Engineer: Which surface does this binder cover on RaiA, the ribosome-associated translation inhibitor from Pseudomonadota?

The target sequence is: METPLQISFRNMDPSEAVEANVREKASKLERFFDRITSCRVVIEAPHRHHHKGKLYNVRIDLTVPGKELVVTHSGPGNHAHEDVYVAIRDAFGAAARQLEDHARKIREA

The starting 80-residue minibinder is: DRRRKRRLFFRRLRRIERRARRLKKKKKYYEDDEDEYYDAVDNILDEATDLLFDYGRDLSSDDKREGFDRYDYMQRLLYD

The two are predicted to dock like this:
């Protein structure tokens, strides 16, 4: 990936497998939208004393020309079996949708 | 060319959608094995997102919008 990518882990140890998954998704996102100038991903494991239970949080900060896009996926309250890889997939899917919405607005303006 | 890629994209998307509908019909047989059902859901949705990303720059804005809408429908179908 030519675009700068930063991956951070909160409330969990870094994982090479998780990092590789994020890098793969980010590379595919760059193919989807070639004007991304930076990408920062923060993965946070659920807190033990949190009333929301076992929810991974994935935040994606994207810089594109003229705008900063922030995507947050805080685990679906309606999914009983979400793991970190599902959270990453869903966050990157939402990011791709937001990027397409942004690109459409530029073309229509 | 882009017309050929558009035809391939929607053909592959239809195949994924058929798999999603078949899996949903079988959901009641997974009552004692929910993890296996959701693993299959994840495989289908992973394939769908990979397809969207692989074709993303080759599709018109309208075709991308339809692709994301059909993905959203599959997600709602499979998670209900």
């Amino acid at each position: 990936m030519e675009t700068p990518l930063q991956i951070s882990f909160r409330n969990m140890d870094p994982s090479e497998a998780v990092e590789a998954n994020v890098r793969e998704k980010a590379s595919k996102l760059e193919r989807f939208f070639d004007r991304i100038t930076s990408c920062r991903v923060v993965i946070e494991a659920p807190h033990r004393h949190h009333h929301k239970g076992k929810l991974y949080n994935v935040r994606i900060d994207l810089t594109v020309p003229g705008k900063e896009l922030v995507v947050t996926h805080s685990g679906p309250g309606n999914h009983a079996h979400e793991d970190v890889y599902v959270a990453i997939r869903d966050a990157f899917g939402a990011a791709a949708r937001q990027l397409e919405d942004h690109a459409r607005k530029i073309r229509e303006a | 060319d882009r017309r050929r890629k558009r035809r391939l994209f929607f053909r592959r998307l239809r195949r994924i959608e058929r798999r999603a509908r078949r899996l949903k019909k079988k959901k009641k047989y997974y009552e004692d094995d929910e993890d296996e059902y959701y693993d299959a859901v994840d495989n289908i949705l992973d394939e769908a997102t990979d397809l969207l990303f692989d074709y993303g720059r080759d599709l018109s804005s309208d075709d991308k919008r339809e692709g994301f809408d059909r993905y959203d429908y599959m997600q709602r179908l499979l998670y209900d």

Analyst: It lies mainly across two target helices, one bearing K28 and F32, the other R89, G93, A96, R97 and E100, so charged side chains surround some nonpolar surface. The binder meets them with its second and third helices. All structures and binding outcomes here are predicted from computer models of the complex, not measured.

Engineer: Each step mutates the baseline, meaning the best binder so far. What do E34Y and K64L do to the starting design?

Analyst: The pair underperforms in silico and is dropped. In the baseline, binder E34 rests against target H81, while binder K64 lies against target F32 and forms a salt bridge with E100. The mutant cannot be placed reliably on the target, so there are no new contacts to explain the result, and neither mutation can be singled out.

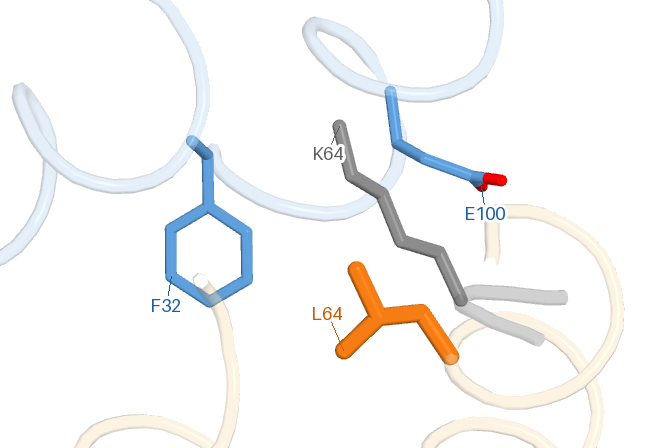
K64L is shown near target F32 and E100, with the old side chain gray, the new one orange and target residues blue. Each close-up shows one of several predicted models, with close polar atoms joined by dashes; the description keeps to bonds found in a majority of the models.

Engineer: What about E34P alone, in helix 2?

Analyst: It scores level with the baseline and is not kept. Proline gives up the contact with target H81, which suggests that this contact contributes little.

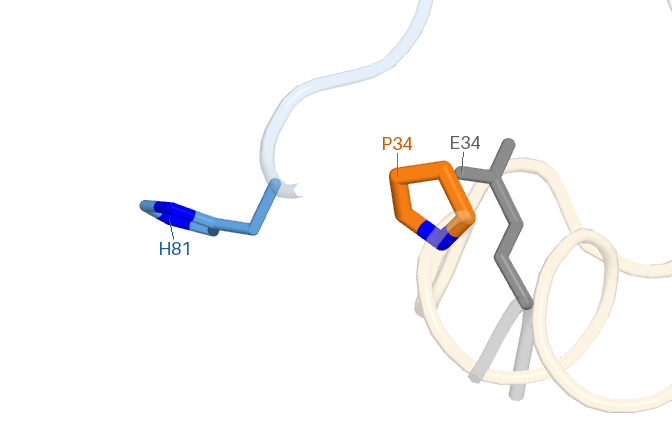
E34P is shown with target H81.

Engineer: And T49L, further along that helix?

Analyst: This is a better predicted binder and becomes the baseline. Threonine only grazes target R89, whereas leucine settles against both R89 and G93, and binder F53 gains contact with target L29. Glycine has no side chain, so it leaves room on the helix surface beside the arginine's hydrocarbon stem. Leucine probably has a suitable size and shape to fill it.

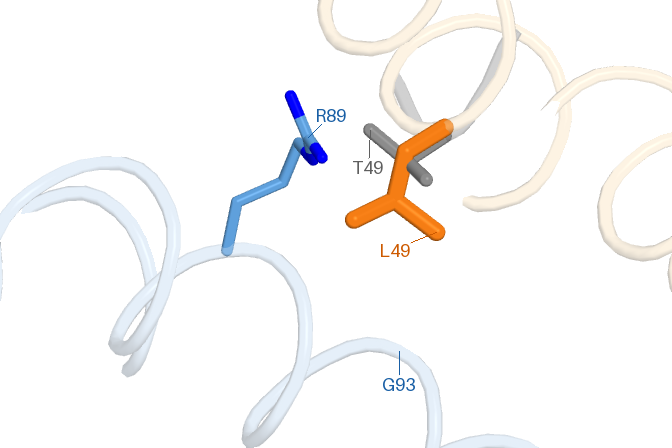
T49L appears beside target R89 and G93.

Engineer: How do Y38F and Y71E fare together?

Analyst: They score far below the baseline, and both tyrosines stay. Binder Y38 touches target A80 and H81, and binder Y71 hydrogen-bonds to target R89. The mutant has no dependable modeled placement. Exchanging a ring for a charged side chain at 71 is more drastic than removing a hydroxyl at 38, but either could be responsible.

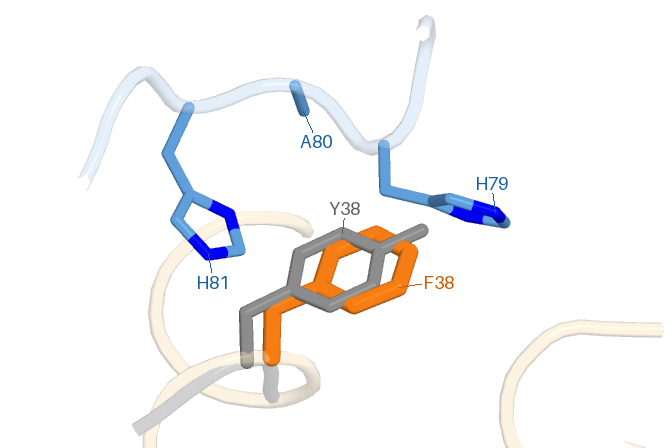
Y38F is drawn with target H79, A80 and H81.

Engineer: What happens with D1S and D42N?

Analyst: They are predicted to boost binding, and both carry forward. Binder position 1 makes no lasting target contact either way. At 42, in helix 2, a salt bridge to target R89 becomes a hydrogen bond, and the asparagine also meets target V86. A neutral amide may sit more comfortably beside that valine than a charge does, though the mutation is not tested alone.

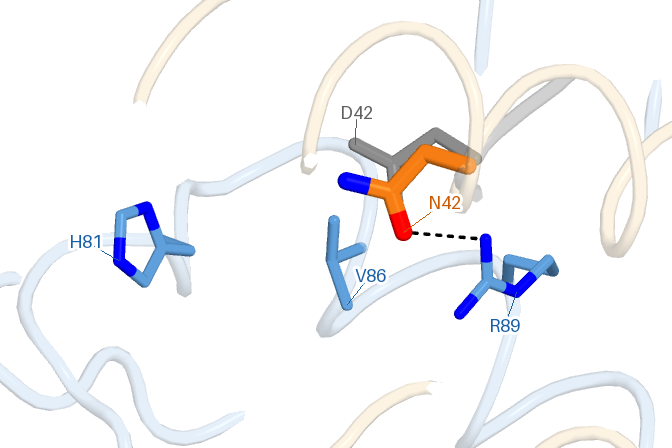
D42N is shown among target H81, V86 and R89.

Engineer: And L52I with Y71W?

Analyst: That design outperforms the baseline in silico and replaces it. Binder residue 52 just brushes target F32 before and after. At 71, in helix 3, the tyrosine's hydrogen bond to target R89 gives way to a tryptophan lying over G93. A broad ring can cover the backbone exposed at a glycine, a plausible reason for the gain, although the isoleucine may contribute.

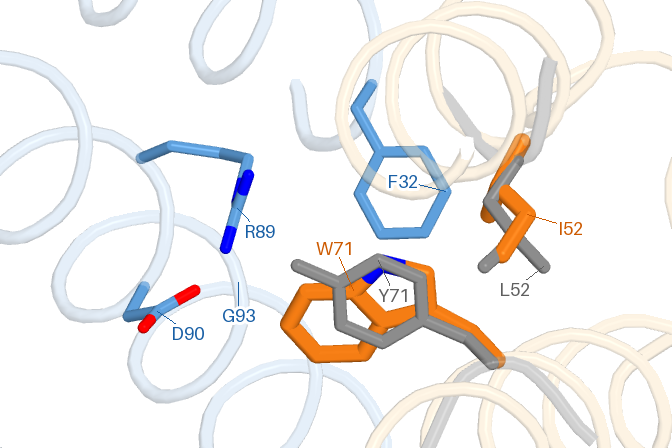
Y71W and L52I appear with target F32, R89, D90 and G93.

Engineer: What comes of combining N42Q, F53L and R57Q?

Analyst: The combination is expected to help, and all three join the baseline. The longer Q42 keeps the contact with target V86 and a hydrogen bond to R89, loses a backbone hydrogen bond there, and reaches Y85. Binder L53 holds target K28 and F32 but no longer reaches A96. Binder R57 touched target R31 and D34 and bonded to the backbone of E30 and R31, while glutamine bonds to the backbone of F32.

The charges rearrange too. Binder D46 and D50 leave their salt bridges with target R89 and K28, respectively, and both now pair with K25. Binder D39 and D50 also come near like charges, target D83 and E24. Helix 2 may simply seat better overall, and no single mutation can take the credit.

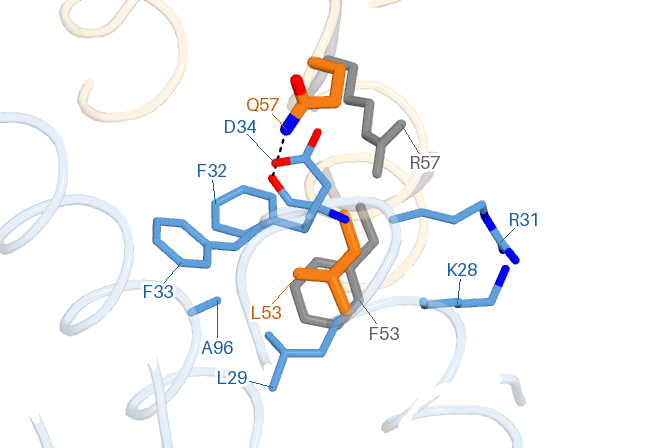
F53L and R57Q are shown with target residues including K28, R31, F32, D34 and A96.

Engineer: What does Q75H do in helix 3?

Analyst: Predicted binding is essentially unchanged, so Q75 stays. Histidine preserves the hydrogen bond to target D90 and adds contact with P76. Elsewhere the binder gains contacts with target H79, F92 and R89, but its Q42 loses target Y85 and its W71 loses target G93. These shifts may cancel.

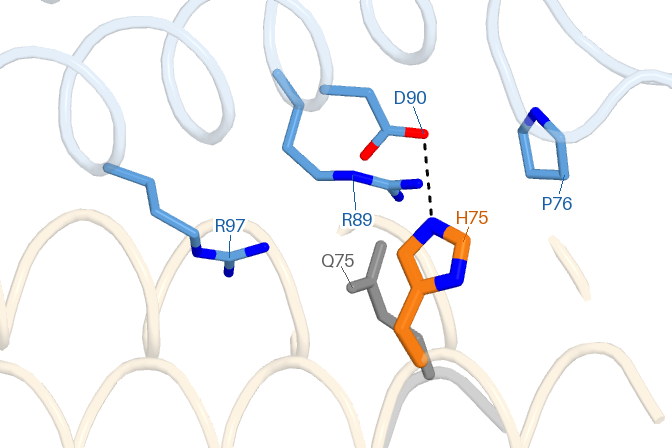
Q75H is drawn near target P76, R89, D90 and R97.

Engineer: And R70V, in the same helix?

Analyst: It ties with the baseline in silico and is set aside. Neither side chain consistently engages the target, which probably explains why removing the charge matters little.

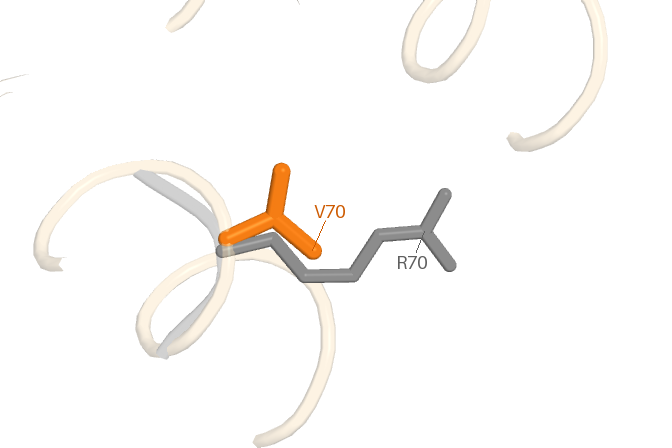
R70V is shown with no target residue close enough to draw.

Engineer: How about D50W, K64R and F68Y in one step?

Analyst: They are predicted to diminish binding sharply and are discarded. Binder D50 pairs with target K25 and leans on K28, binder K64 spans target F32 and E100, and binder F68 nestles among target F32, A96 and R97. Every replacement is larger, so crowding is plausible, but the mutant has no trustworthy pose to show where the trouble lies.

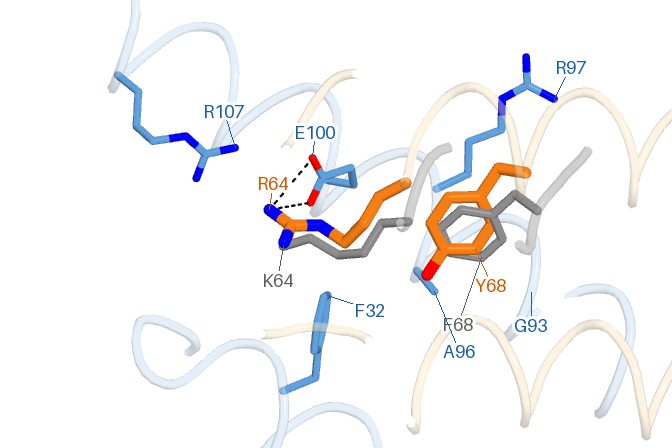
F68Y and K64R appear with target F32, G93, A96, R97, E100 and R107.

Engineer: What is the effect of D72A?

Analyst: It is expected neither to help nor to hurt, and the baseline stands. Alanine removes the salt bridge from helix 3 to target R97, while binder Y38 picks up target H79. That bridge appears dispensable, as charge pairs exposed to water often are.

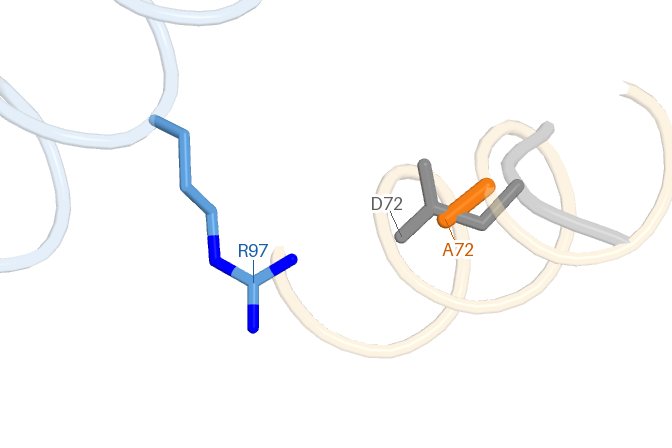
D72A is shown beside target R97.

Engineer: And D72E?

Analyst: It also scores about the same, so D72 remains. Glutamate keeps the bridge to target R97, while binder W71 loses a contact with target R89. The predictions seem indifferent to whether this acid is short, long or absent.

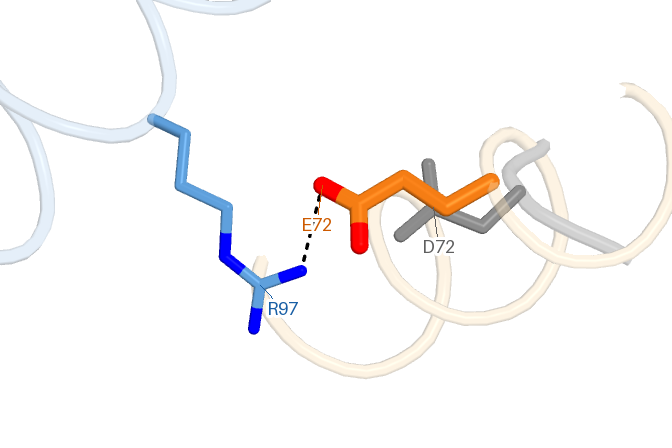
D72E is shown beside target R97.

Engineer: What about R21K, D35A and Q75H?

Analyst: The result is a comparable predicted binder, and none is adopted. Binder position 21, in helix 1, stays off the interface. Alanine at 35 touches target H81, where the baseline's aspartate has no persistent contact. Binder H75 again meets target P76 and D90, and again gains at target H79 and F92 come with losses at Y85 and G93. Binder D39 also moves clear of target D83, without evident net benefit.

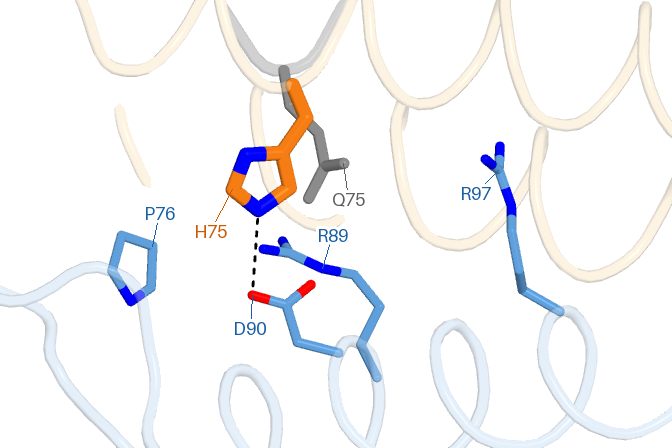
Q75H appears with target P76, R89, D90 and R97.

Engineer: How do K64I and Y73F compare?

Analyst: They match the baseline in silico, which stays as it is. Isoleucine at 64 still touches target F32 and E100 but cannot form the salt bridge, and binder F68 slips off target F32. Binder position 73 has no steady partner in either form. The lysine's charge looks optional, so its loss alone is unlikely to explain the earlier result for E34Y with K64L.

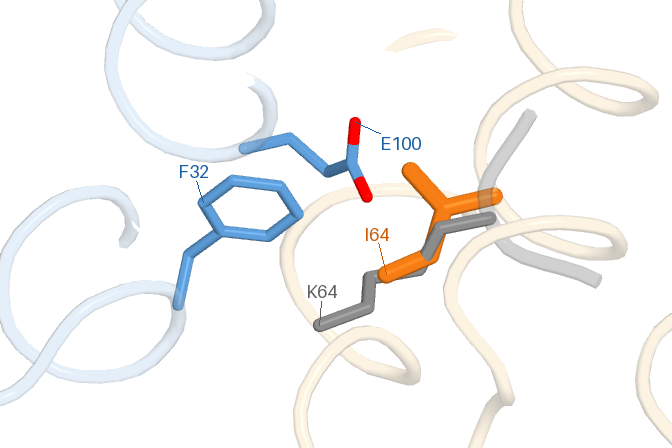
K64I is drawn with target F32 and E100.

Engineer: And R12K with Q57R?

Analyst: Predicted binding holds steady, and neither is kept. Binder position 12 remains away from the target. Arginine at 57 trades the hydrogen bond to target F32's backbone for one to R31's, and adds a salt bridge with target D34. Since restoring arginine costs nothing apparent, R57Q probably did not drive the earlier gain.

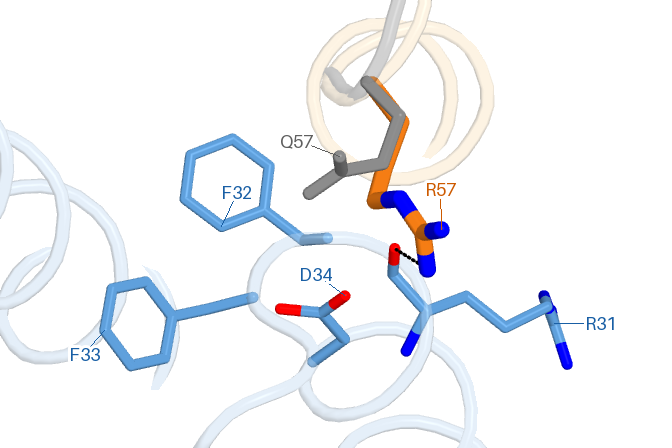
Q57R is shown near target R31, F32, F33 and D34.

Engineer: What does L49Y do?

Analyst: It makes a far poorer predicted binder, so leucine stays. Where leucine fits against target R89 and G93, tyrosine leaves the binder without a credible docked position. With threonine also behind leucine, I infer that this spot suits a medium-sized nonpolar side chain: threonine falls short, and a rigid, hydroxyl-bearing ring is too much.

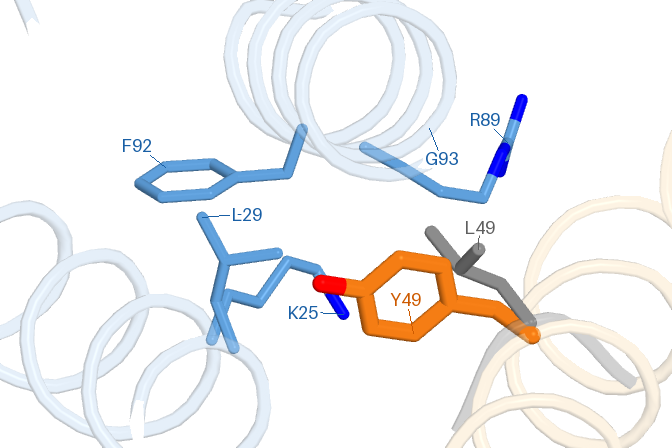
L49Y appears among target K25, L29, R89, F92 and G93.

Engineer: How about L45V, D50Y and D54N, all in helix 2?

Analyst: They are expected to hurt greatly and are rejected. Valine at 45 still touches target R89. Tyrosine at 50 keeps contact with target K28 but loses the salt bridge to K25, and asparagine at 54 loses the bridge to target K28, only skimming it and R31. Binder D46 returns to target R89, while binder Q42 loses target Y85 and bonds differently to R89. Removing two acids that face lysines is a likely cause, though the smaller valine cannot be cleared.

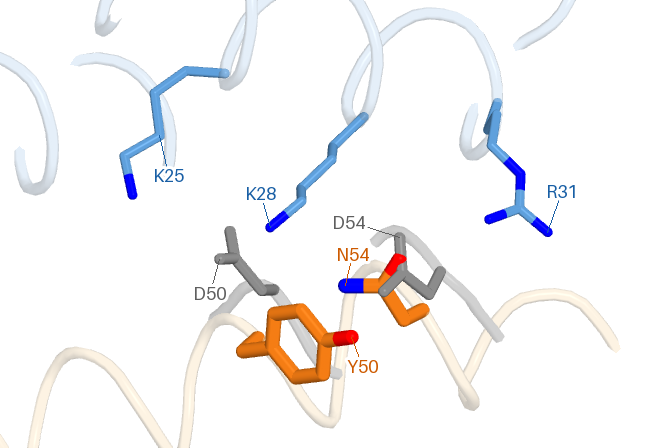
D50Y and D54N are drawn with target K25, K28 and R31.

Engineer: And V41I?

Analyst: It scores on a par with the baseline and is not retained. Both side chains make only glancing contact with target R89, so the extra carbon seems to add nothing.

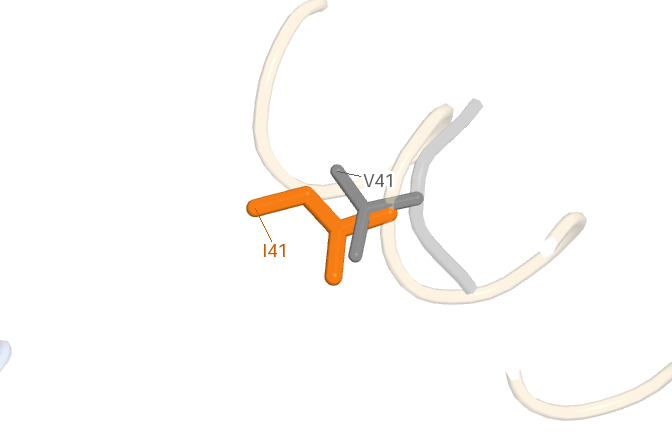
V41I is shown without target residues, none being near enough to draw.

Engineer: What about A48L, Q57R and K64I together?

Analyst: They make no appreciable difference in silico, and the baseline holds. Binder position 48 has no stable contact before or after. Arginine at 57 again moves the backbone hydrogen bond from target F32 to R31 and pairs with D34. Isoleucine at 64 again keeps its neighbors but forfeits the bridge to target E100, and binder F68 loses target F32. This agrees with the earlier steps containing those mutations.

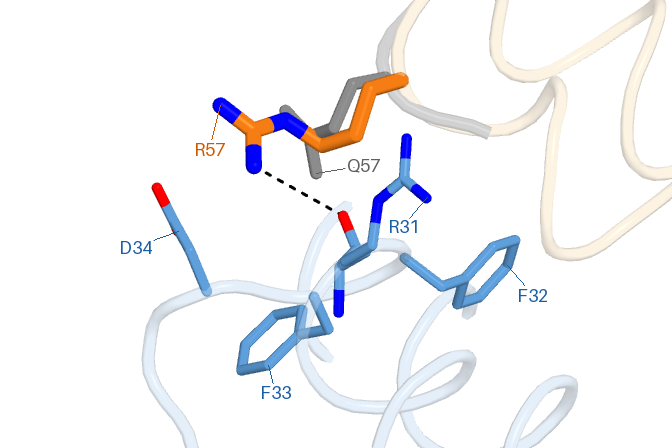
Q57R appears alongside target R31, F32, F33 and D34.

Engineer: Which design is best overall?

Analyst: The one carrying D1S, D42Q, T49L, L52I, F53L, R57Q and Y71W. It is a far better predicted binder than the start, and its interface is modeled with confidence.

Its sequence is: SRRRKRRLFFRRLRRIERRARRLKKKKKYYEDDEDEYYDAVQNILDEALDLILDYGQDLSSDDKREGFDRWDYMQRLLYD

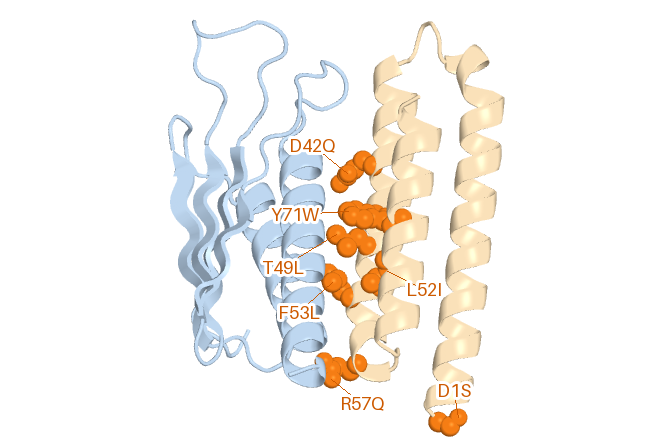
The whole final complex shows the target in pale blue and the binder in pale orange, with side chains that differ from the start as orange spheres.

Engineer: So what does this target want from a binder?

Analyst: The predictions favor nonpolar cover over target G93 and the stem of R89. Leucine at binder position 49 has the clearest support, with tryptophan at 71 and leucine at 45 alongside. Around target F32, the favored design uses leucine at 53, phenylalanine at 68, and lysine at 64, where isoleucine also serves.

Among polar contacts, the predictions favor a neutral amide at binder 42, against target V86 and R89, and acids at binder 46, 50 and 54, facing target K25 and K28. That evidence comes from modeled contacts and combined mutations, so it is less certain. Binder positions 57, 72 and 75 tolerate the alternatives tried, and the salt bridges to target D34, R97 and E100 each seem optional.

The predictions argue most directly against tyrosine at binder 49. More tentatively, they warn against an aromatic residue in place of the acid at 50, loss of the acid at 54, glutamate at 71 and added bulk at 64 and 68.